# Shaping a minibinder against succinate dehydrogenase assembly factor 2

The target was succinate dehydrogenase assembly factor 2 from Alphaproteobacteria, a protein that helps attach the flavin cofactor to succinate dehydrogenase. The sequence used may represent a single domain.

Target sequence: MAEDLSRVQRLKYRAWRRGMRECDLVLGAFADVRLVGMSDAELDAFEALMEAPDDQLWTWILGTVEPDPEFAGPMLDQVIAFGREDLS

Starting minibinder, 90 residues: QNRETLRELFRKMFRFMIKIIARRYGPGDGEFSDEDYEKLERLAEKYIKEAERELEDDEDPDDREKFRESFHDRLDEMYDDLEEFIRGKQ

The two are predicted to dock like this:
């Protein structure tokens, strides 16, 4: 559970304002739904994932390029699944 | 990915973008009417068809860079049309 709701709101704001519309929509919607339930470690992972360049992040969501190992992990897996409506 | 063609992925993700936009910017109760969804579906199909024509004109139909550019350009154009549509809603 997030211990700093101000941090959650700042991360949501950043997620919606990356600059590439595709990524804004996916990450912003993901953040609106998921961030409030995340632990501090999960929020750290999400914040680190947001360092990925938009054009590369988009190729990972589309599945046309394998994710860079630097960003690979459970958080990216969740974002990819969300962007494809593959959440089960 | 061998589970979906790039065209199937384009359609799936473009329609998901419509759903995200509708939820974020839609009416206060969070639902468009059936008629509004039909209009949004027709708008999405318009831009998907335009993208399909662009990809048919390309001699390399598996060019993923061209696919990404087409997705990006069509989404931007659709977003502008959607903004006008959403502004006109009650």

The site combined nonpolar target side chains, including Trp16, Leu25, Trp58, Leu62 and Phe82, with the charged pair Arg21 and Glu22 and a tail running from Arg84 to Ser88. The binder faced it with helices 1 and 3. All structures and outcomes here were computed, so any statement about binding is a prediction. Each step was compared with the working design, the best obtained up to that point.

## The rim of the site and the target's tail

In step 1, phenylalanine in place of the binder's Arg68 ranked worse. The ring lay against the target's Trp58, Thr59 and Leu62, just as arginine had, but neighboring binder residue Phe67 lost contact with Leu62. A flexible side chain may fit this spot more easily than a rigid ring. Arg68 was retained.

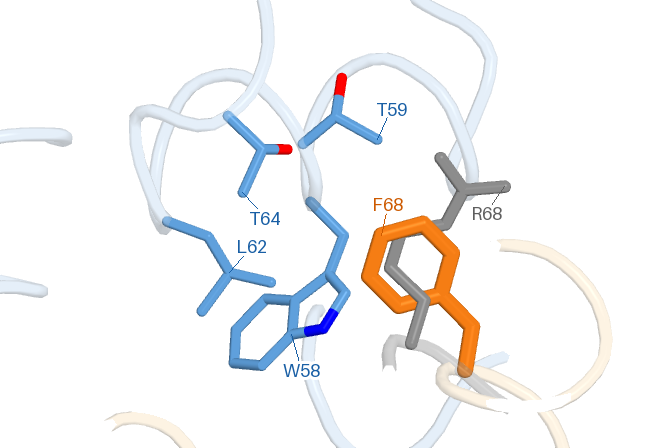
Phenylalanine (orange) in place of Arg68 (gray), with target residues Trp58, Thr59, Leu62 and Thr64 in blue. The close-ups each come from a single predicted structure, whose polar contacts are dashed; the discussion ignores those that don't recur across predictions.

Step 2 put arginine in place of Lys12 and asparagine in place of Asp76, and the pair outperformed the starting design in silico. Lys12 had formed a salt bridge with the target's Asp86 and a hydrogen bond to the backbone of Arg84, whereas Arg12 only grazed Arg84. At binder position 76, a salt bridge to the target's Arg21 became a hydrogen bond. These contacts do not explain the gain, and neither replacement can be credited alone. Both entered the working design.

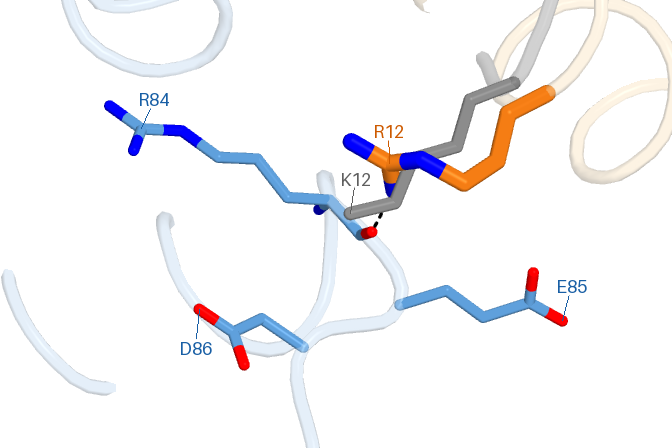
Arginine in place of Lys12, beside target residues Arg84, Glu85 and Asp86.

With methionine in place of Leu9 and tyrosine in place of Phe16, step 3 ranked far worse. Met9 made fuller contact with the target's Leu62, but Tyr16 left the target's Phe82 and Gly83 for Leu87, and the binder's Ile20 lost the target's Ala29. The added hydroxyl may have been awkward in a nonpolar space, although methionine could also have contributed. Both were discarded.

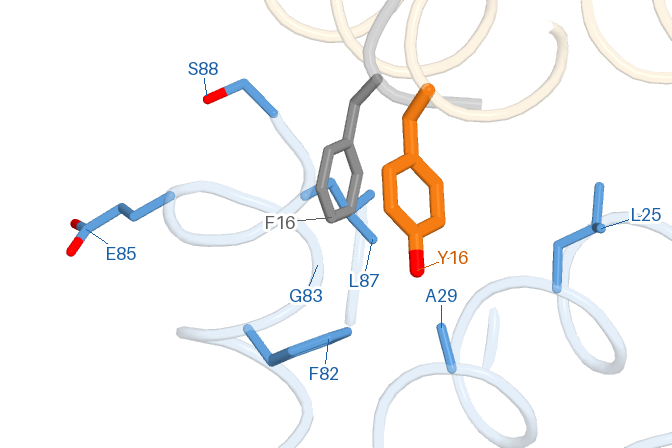
Tyrosine in place of Phe16, with target residues including Phe82, Gly83 and Leu87.

Tryptophan in place of Arg12, together with glutamine in place of Arg68, underperformed by a wide margin in silico in step 4. The arginines had brushed the target's Arg84 and rested on Thr59, respectively; without them, no reliable arrangement of the complex emerged. The loss could not be traced to either position, and both arginines stayed.

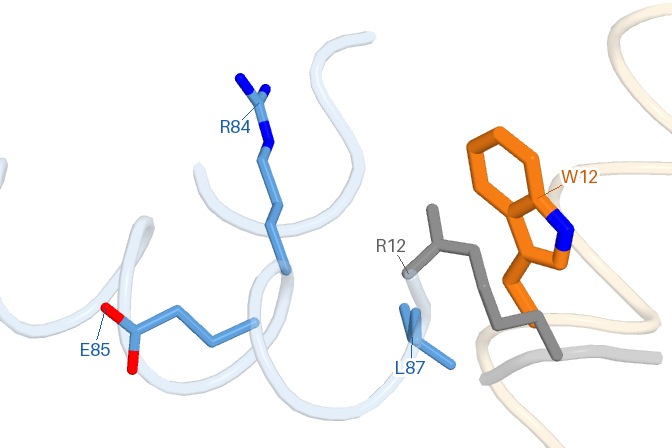
Tryptophan in place of Arg12, near target residues Arg84, Glu85 and Leu87.

## The nonpolar face of helix 1

Step 5 combined tyrosine in place of Met13 with isoleucine in place of Phe16 and ranked about level with the working design. Tyr13 kept methionine's contacts with the target's Trp58 and Leu62, reached Ile61 and Gly83, and hydrogen-bonded to the Ile61 backbone. Ile16 exchanged the target's Phe82 and Gly83 for Leu87 and Ser88. A gain at one position may have offset a loss at the other, or both may have been neutral. Neither was adopted.

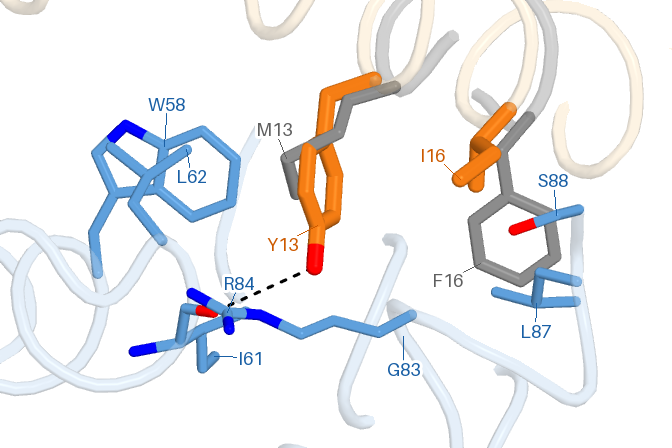
Tyrosine in place of Met13 and isoleucine in place of Phe16, with target residues including Trp58, Ile61, Leu62 and Leu87.

In step 6, tryptophan in place of Ile20 ranked far worse. Isoleucine had fitted against the target's Trp16, Leu25 and Ala29. The larger indole kept Ala29 but otherwise lay against Val33 and Phe82, while the binder's Leu75, over on helix 3, lost the target's Arg21 and Leu25. Despite new contacts elsewhere, the bulk appeared to disturb the seating of both helices, and Ile20 remained.

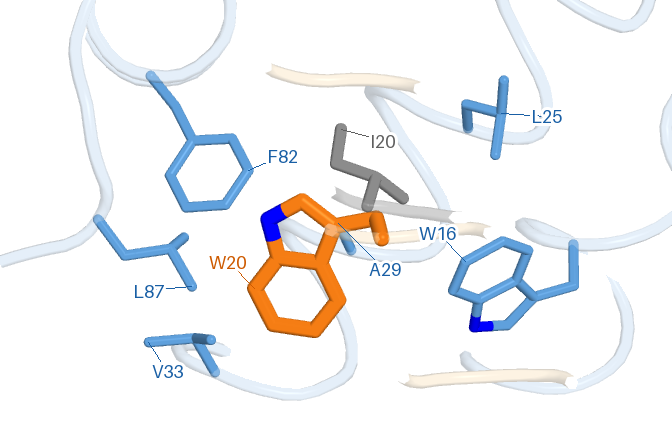
Tryptophan in place of Ile20, among target residues Trp16, Leu25, Ala29, Val33, Phe82 and Leu87.

Step 7, with isoleucine in place of Arg12 and leucine in place of Phe16, also ranked far worse. The model could not place the binder with confidence, leaving nothing to compare with the former contacts at the target's Phe82, Gly83 and Arg84. Since isoleucine at binder position 16 had been tolerated alongside Tyr13, loss of the ring was not a sufficient general explanation. The pair was dropped.

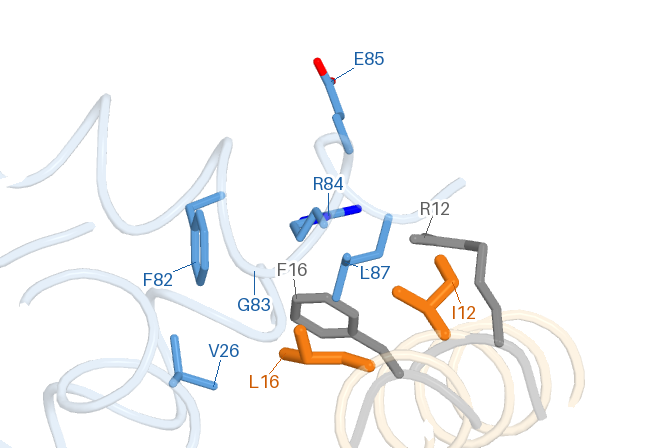
Isoleucine in place of Arg12 and leucine in place of Phe16, with target residues including Phe82, Gly83 and Arg84.

## The scaffold and the contacts it supports

Proline in place of Asp34 outperformed the working design in silico in step 8 and was carried forward. Neither residue made steady contact with the target from this position in helix 2, but the binder's Arg64 gained a hydrogen bond to the backbone of the target's Thr64. Proline restricts backbone motion and often suits the beginning of a helix, so it may have helped by steadying the fold.

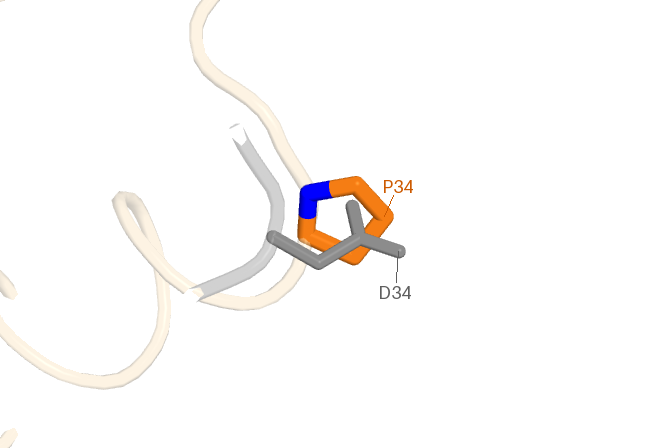
Proline in place of Asp34, with no target residue close enough to be drawn.

Step 9 introduced aspartate in place of Glu4 and valine in place of Ile21, and the design ranked far worse. Each side chain became a carbon smaller. Asp4 gave up a faint contact with the target's Arg84, and Val21 scarcely reached Leu25, against which isoleucine had packed. The binder's Met17 and Lys19 also lost the target's Val26 and Leu87, respectively, though Arg24 gained a salt bridge to the target's Asp32. Poorer coverage of Leu25 was a plausible cause, but was not tested alone. Both replacements were rejected.

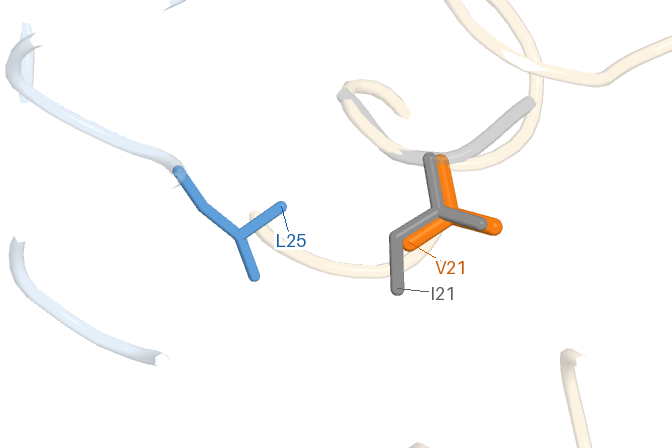
Valine in place of Ile21, next to the target's Leu25.

Glutamine in place of Phe71, in step 10, underperformed severely in silico. Phenylalanine had lain against the target's Glu22 and Trp58, and the variant yielded no dependable model of the complex. A polar amide probably could not supply the broad nonpolar surface that the ring offered to Trp58. Phe71 was kept.

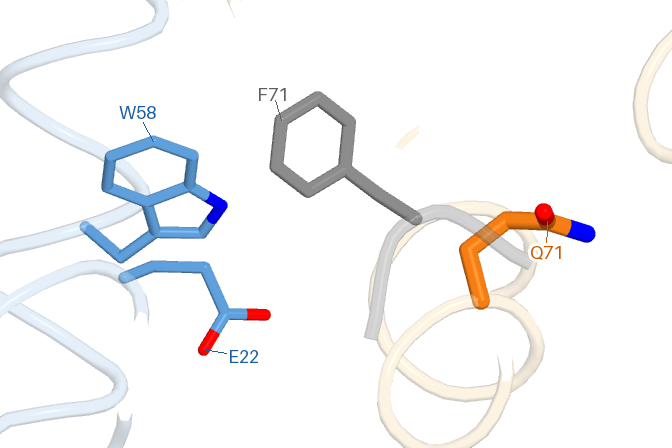
Glutamine in place of Phe71, beside target residues Glu22 and Trp58.

In step 11, isoleucine in place of Phe10 ranked worse and was set aside. Neither side chain engaged the target steadily, and the binder's Arg68 even gained a hydrogen bond to the target's Thr64. The interface contacts therefore did not explain the decline; the ring may have supported the binder's own packing.

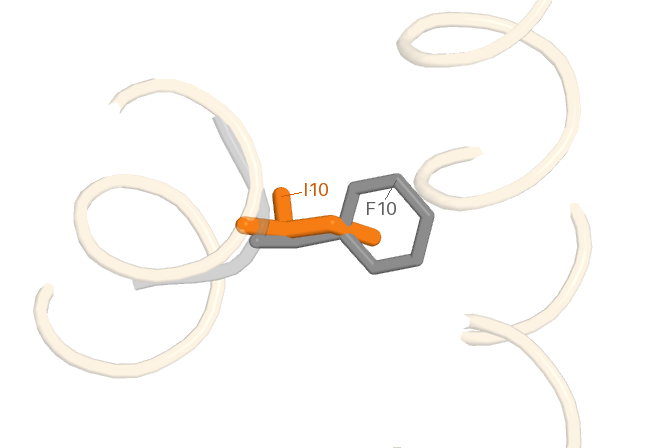
Isoleucine in place of Phe10, with no target residue within drawing range.

Valine in place of the binder's Ile86 ranked far worse in step 12. This position, late in helix 3, had no lasting target contact before or after. Elsewhere, the binder's Met13 gained the target's Gly83 while Lys19 lost Leu87. The smaller side chain may have let the helices shift, although those changes hardly accounted for so large a drop. Isoleucine stayed.

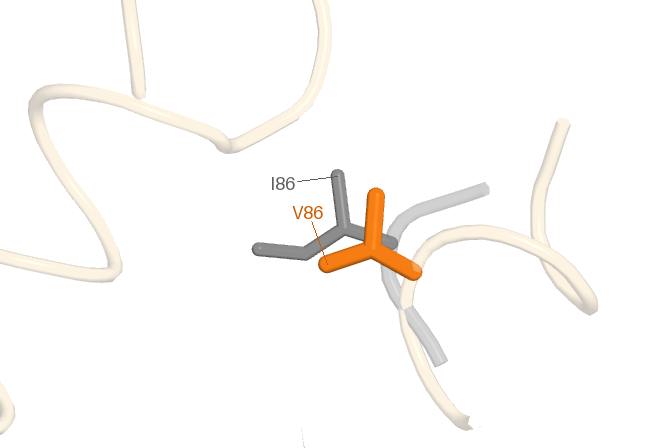
Valine in place of the binder's Ile86, with no target residue near enough to appear.

## Around the target's Glu22 and Leu25

Step 13 paired leucine in place of Met17 with alanine in place of Ile21 and underperformed heavily in silico. Leu17 retained the target's Glu22 and Leu25 but lost Val26 and Trp58, while Ala21 made only glancing contact with Leu25. The binder's Lys19 also lost its salt bridge to the target's Asp86. As in step 9, a smaller residue at binder position 21 accompanied a large decline, suggesting that Leu25 needed full coverage. The working design was unchanged.

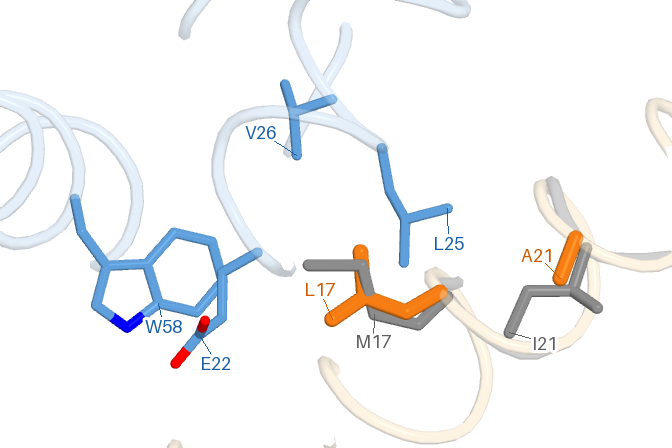
Leucine in place of Met17 and alanine in place of Ile21, with target residues Glu22, Leu25, Val26 and Trp58.

In step 14, leucine in place of Ile20 ranked worse and was not kept. Isoleucine had been touching the target's Leu25, Ala29 and Leu87; leucine kept only Leu25 and picked up Val26. The binder's Met17 lost the target's Glu22 and Val26, and Leu9 lost Leu62, although Glu4 gained a salt bridge to Arg84. Because the two isomers differ only in branching, shape appeared to matter here as well as size.

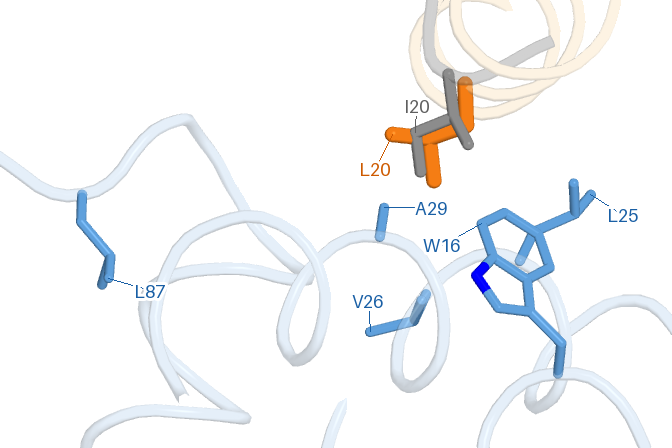
Leucine in place of Ile20, among target residues Trp16, Leu25, Val26, Ala29 and Leu87.

With histidine in place of Arg12 and tyrosine in place of Leu75, step 15 ranked far worse. His12 removed a like-charge approach to the target's Arg84, packed against that residue and hydrogen-bonded to the backbone of Gly83 and Glu85. Tyr75 met the same target residues as leucine, Arg21, Glu22 and Leu25, but the binder's Arg64 lost its hydrogen bond to the target's Thr64. Tyrosine may have crowded the interface, though the contacts did not settle the cause. Both were discarded.

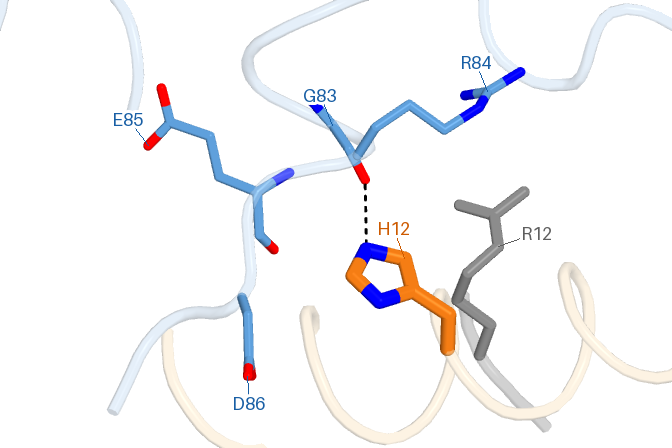
Histidine in place of Arg12, beside target residues Gly83, Arg84, Glu85 and Asp86.

Step 16 put leucine in place of both Met17 and Met78, and the result ranked better, becoming the working design. Leu17 again held the target's Glu22 and Leu25 while giving up Val26 and Trp58, and the binder's Met13 gained contact with the target's Leu62. Position 78 had no steady target contact with either residue. Leucine is less flexible than methionine and may have firmed up the binder, but the credit could not be divided. The result also cast further suspicion on Ala21 in step 13.

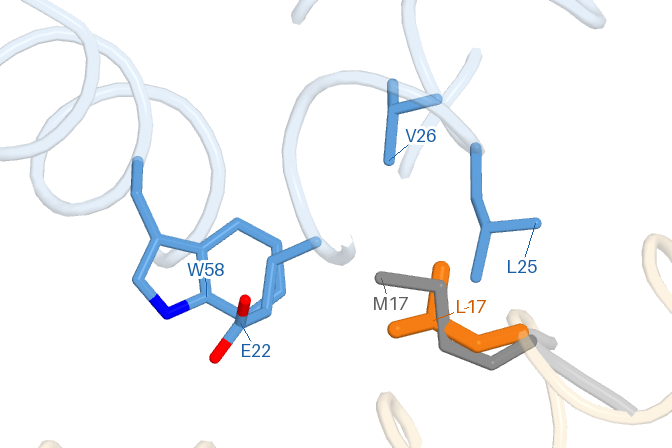
Leucine in place of Met17, with target residues Glu22, Leu25, Val26 and Trp58.

Glycine in place of Met13, in step 17, underperformed drastically in silico and was rejected. Methionine had covered the target's Trp58 and Leu62, and without it the binder found no convincing position. Glycine probably both emptied that space and loosened helix 1, whereas tyrosine in step 5 had kept the surface covered.

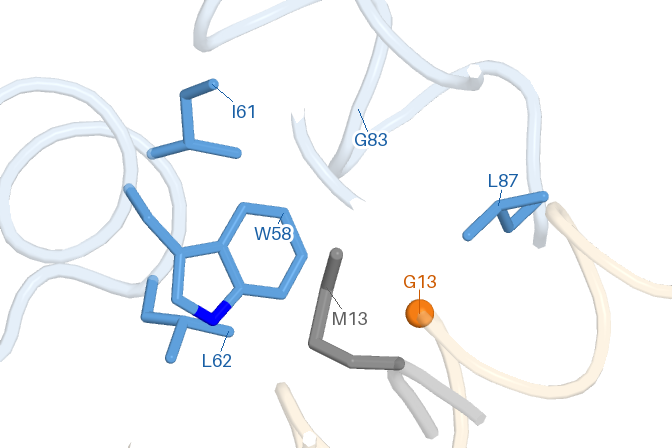
Glycine in place of Met13, with target residues Trp58, Ile61, Leu62, Gly83 and Leu87.

## The interface as a whole

The best design came from step 16 and carried Arg12, Leu17, Pro34, Asn76 and Leu78. It ranked far better than the start, and its interface was predicted with confidence.

Final sequence: QNRETLRELFRRMFRFLIKIIARRYGPGDGEFSPEDYEKLERLAEKYIKEAERELEDDEDPDDREKFRESFHDRLNELYDDLEEFIRGKQ

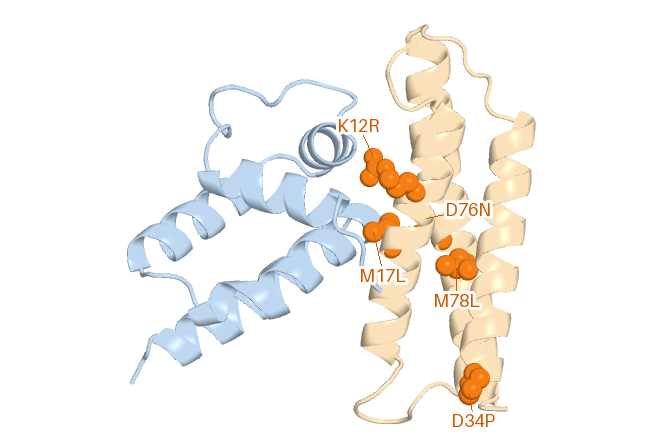
The final complex, with the target in pale blue, the binder in pale orange and the side chains that differ from the start as orange spheres.

The predictions favored a closely fitted nonpolar center. Around the target's Trp58 and Leu62, this meant a substantial side chain at binder position 13 and phenylalanine at 71. Around the target's Leu25, it meant isoleucine at binder positions 20 and 21, with leucine at 17 and 75. The binder's Phe16 covered the target's Phe82, Gly83 and Leu87, and no variant that replaced it ranked better.

At the rim, the favored design used polar side chains: Lys19 paired with the target's Asp86, while Arg64, His72 and Asn76 hydrogen-bonded to the target's Thr64, Glu22 and Arg21, respectively. Arginine was retained at binder positions 12 and 68, although the evidence for 12 came entirely from paired replacements. Away from the target, the predictions favored Pro34, Phe10 and Ile86 in the binder. They argued against stripping position 13, making 71 polar, enlarging or rebranching 20, and probably shortening 21, and against assuming that an extra hydrogen bond or salt bridge would improve the design.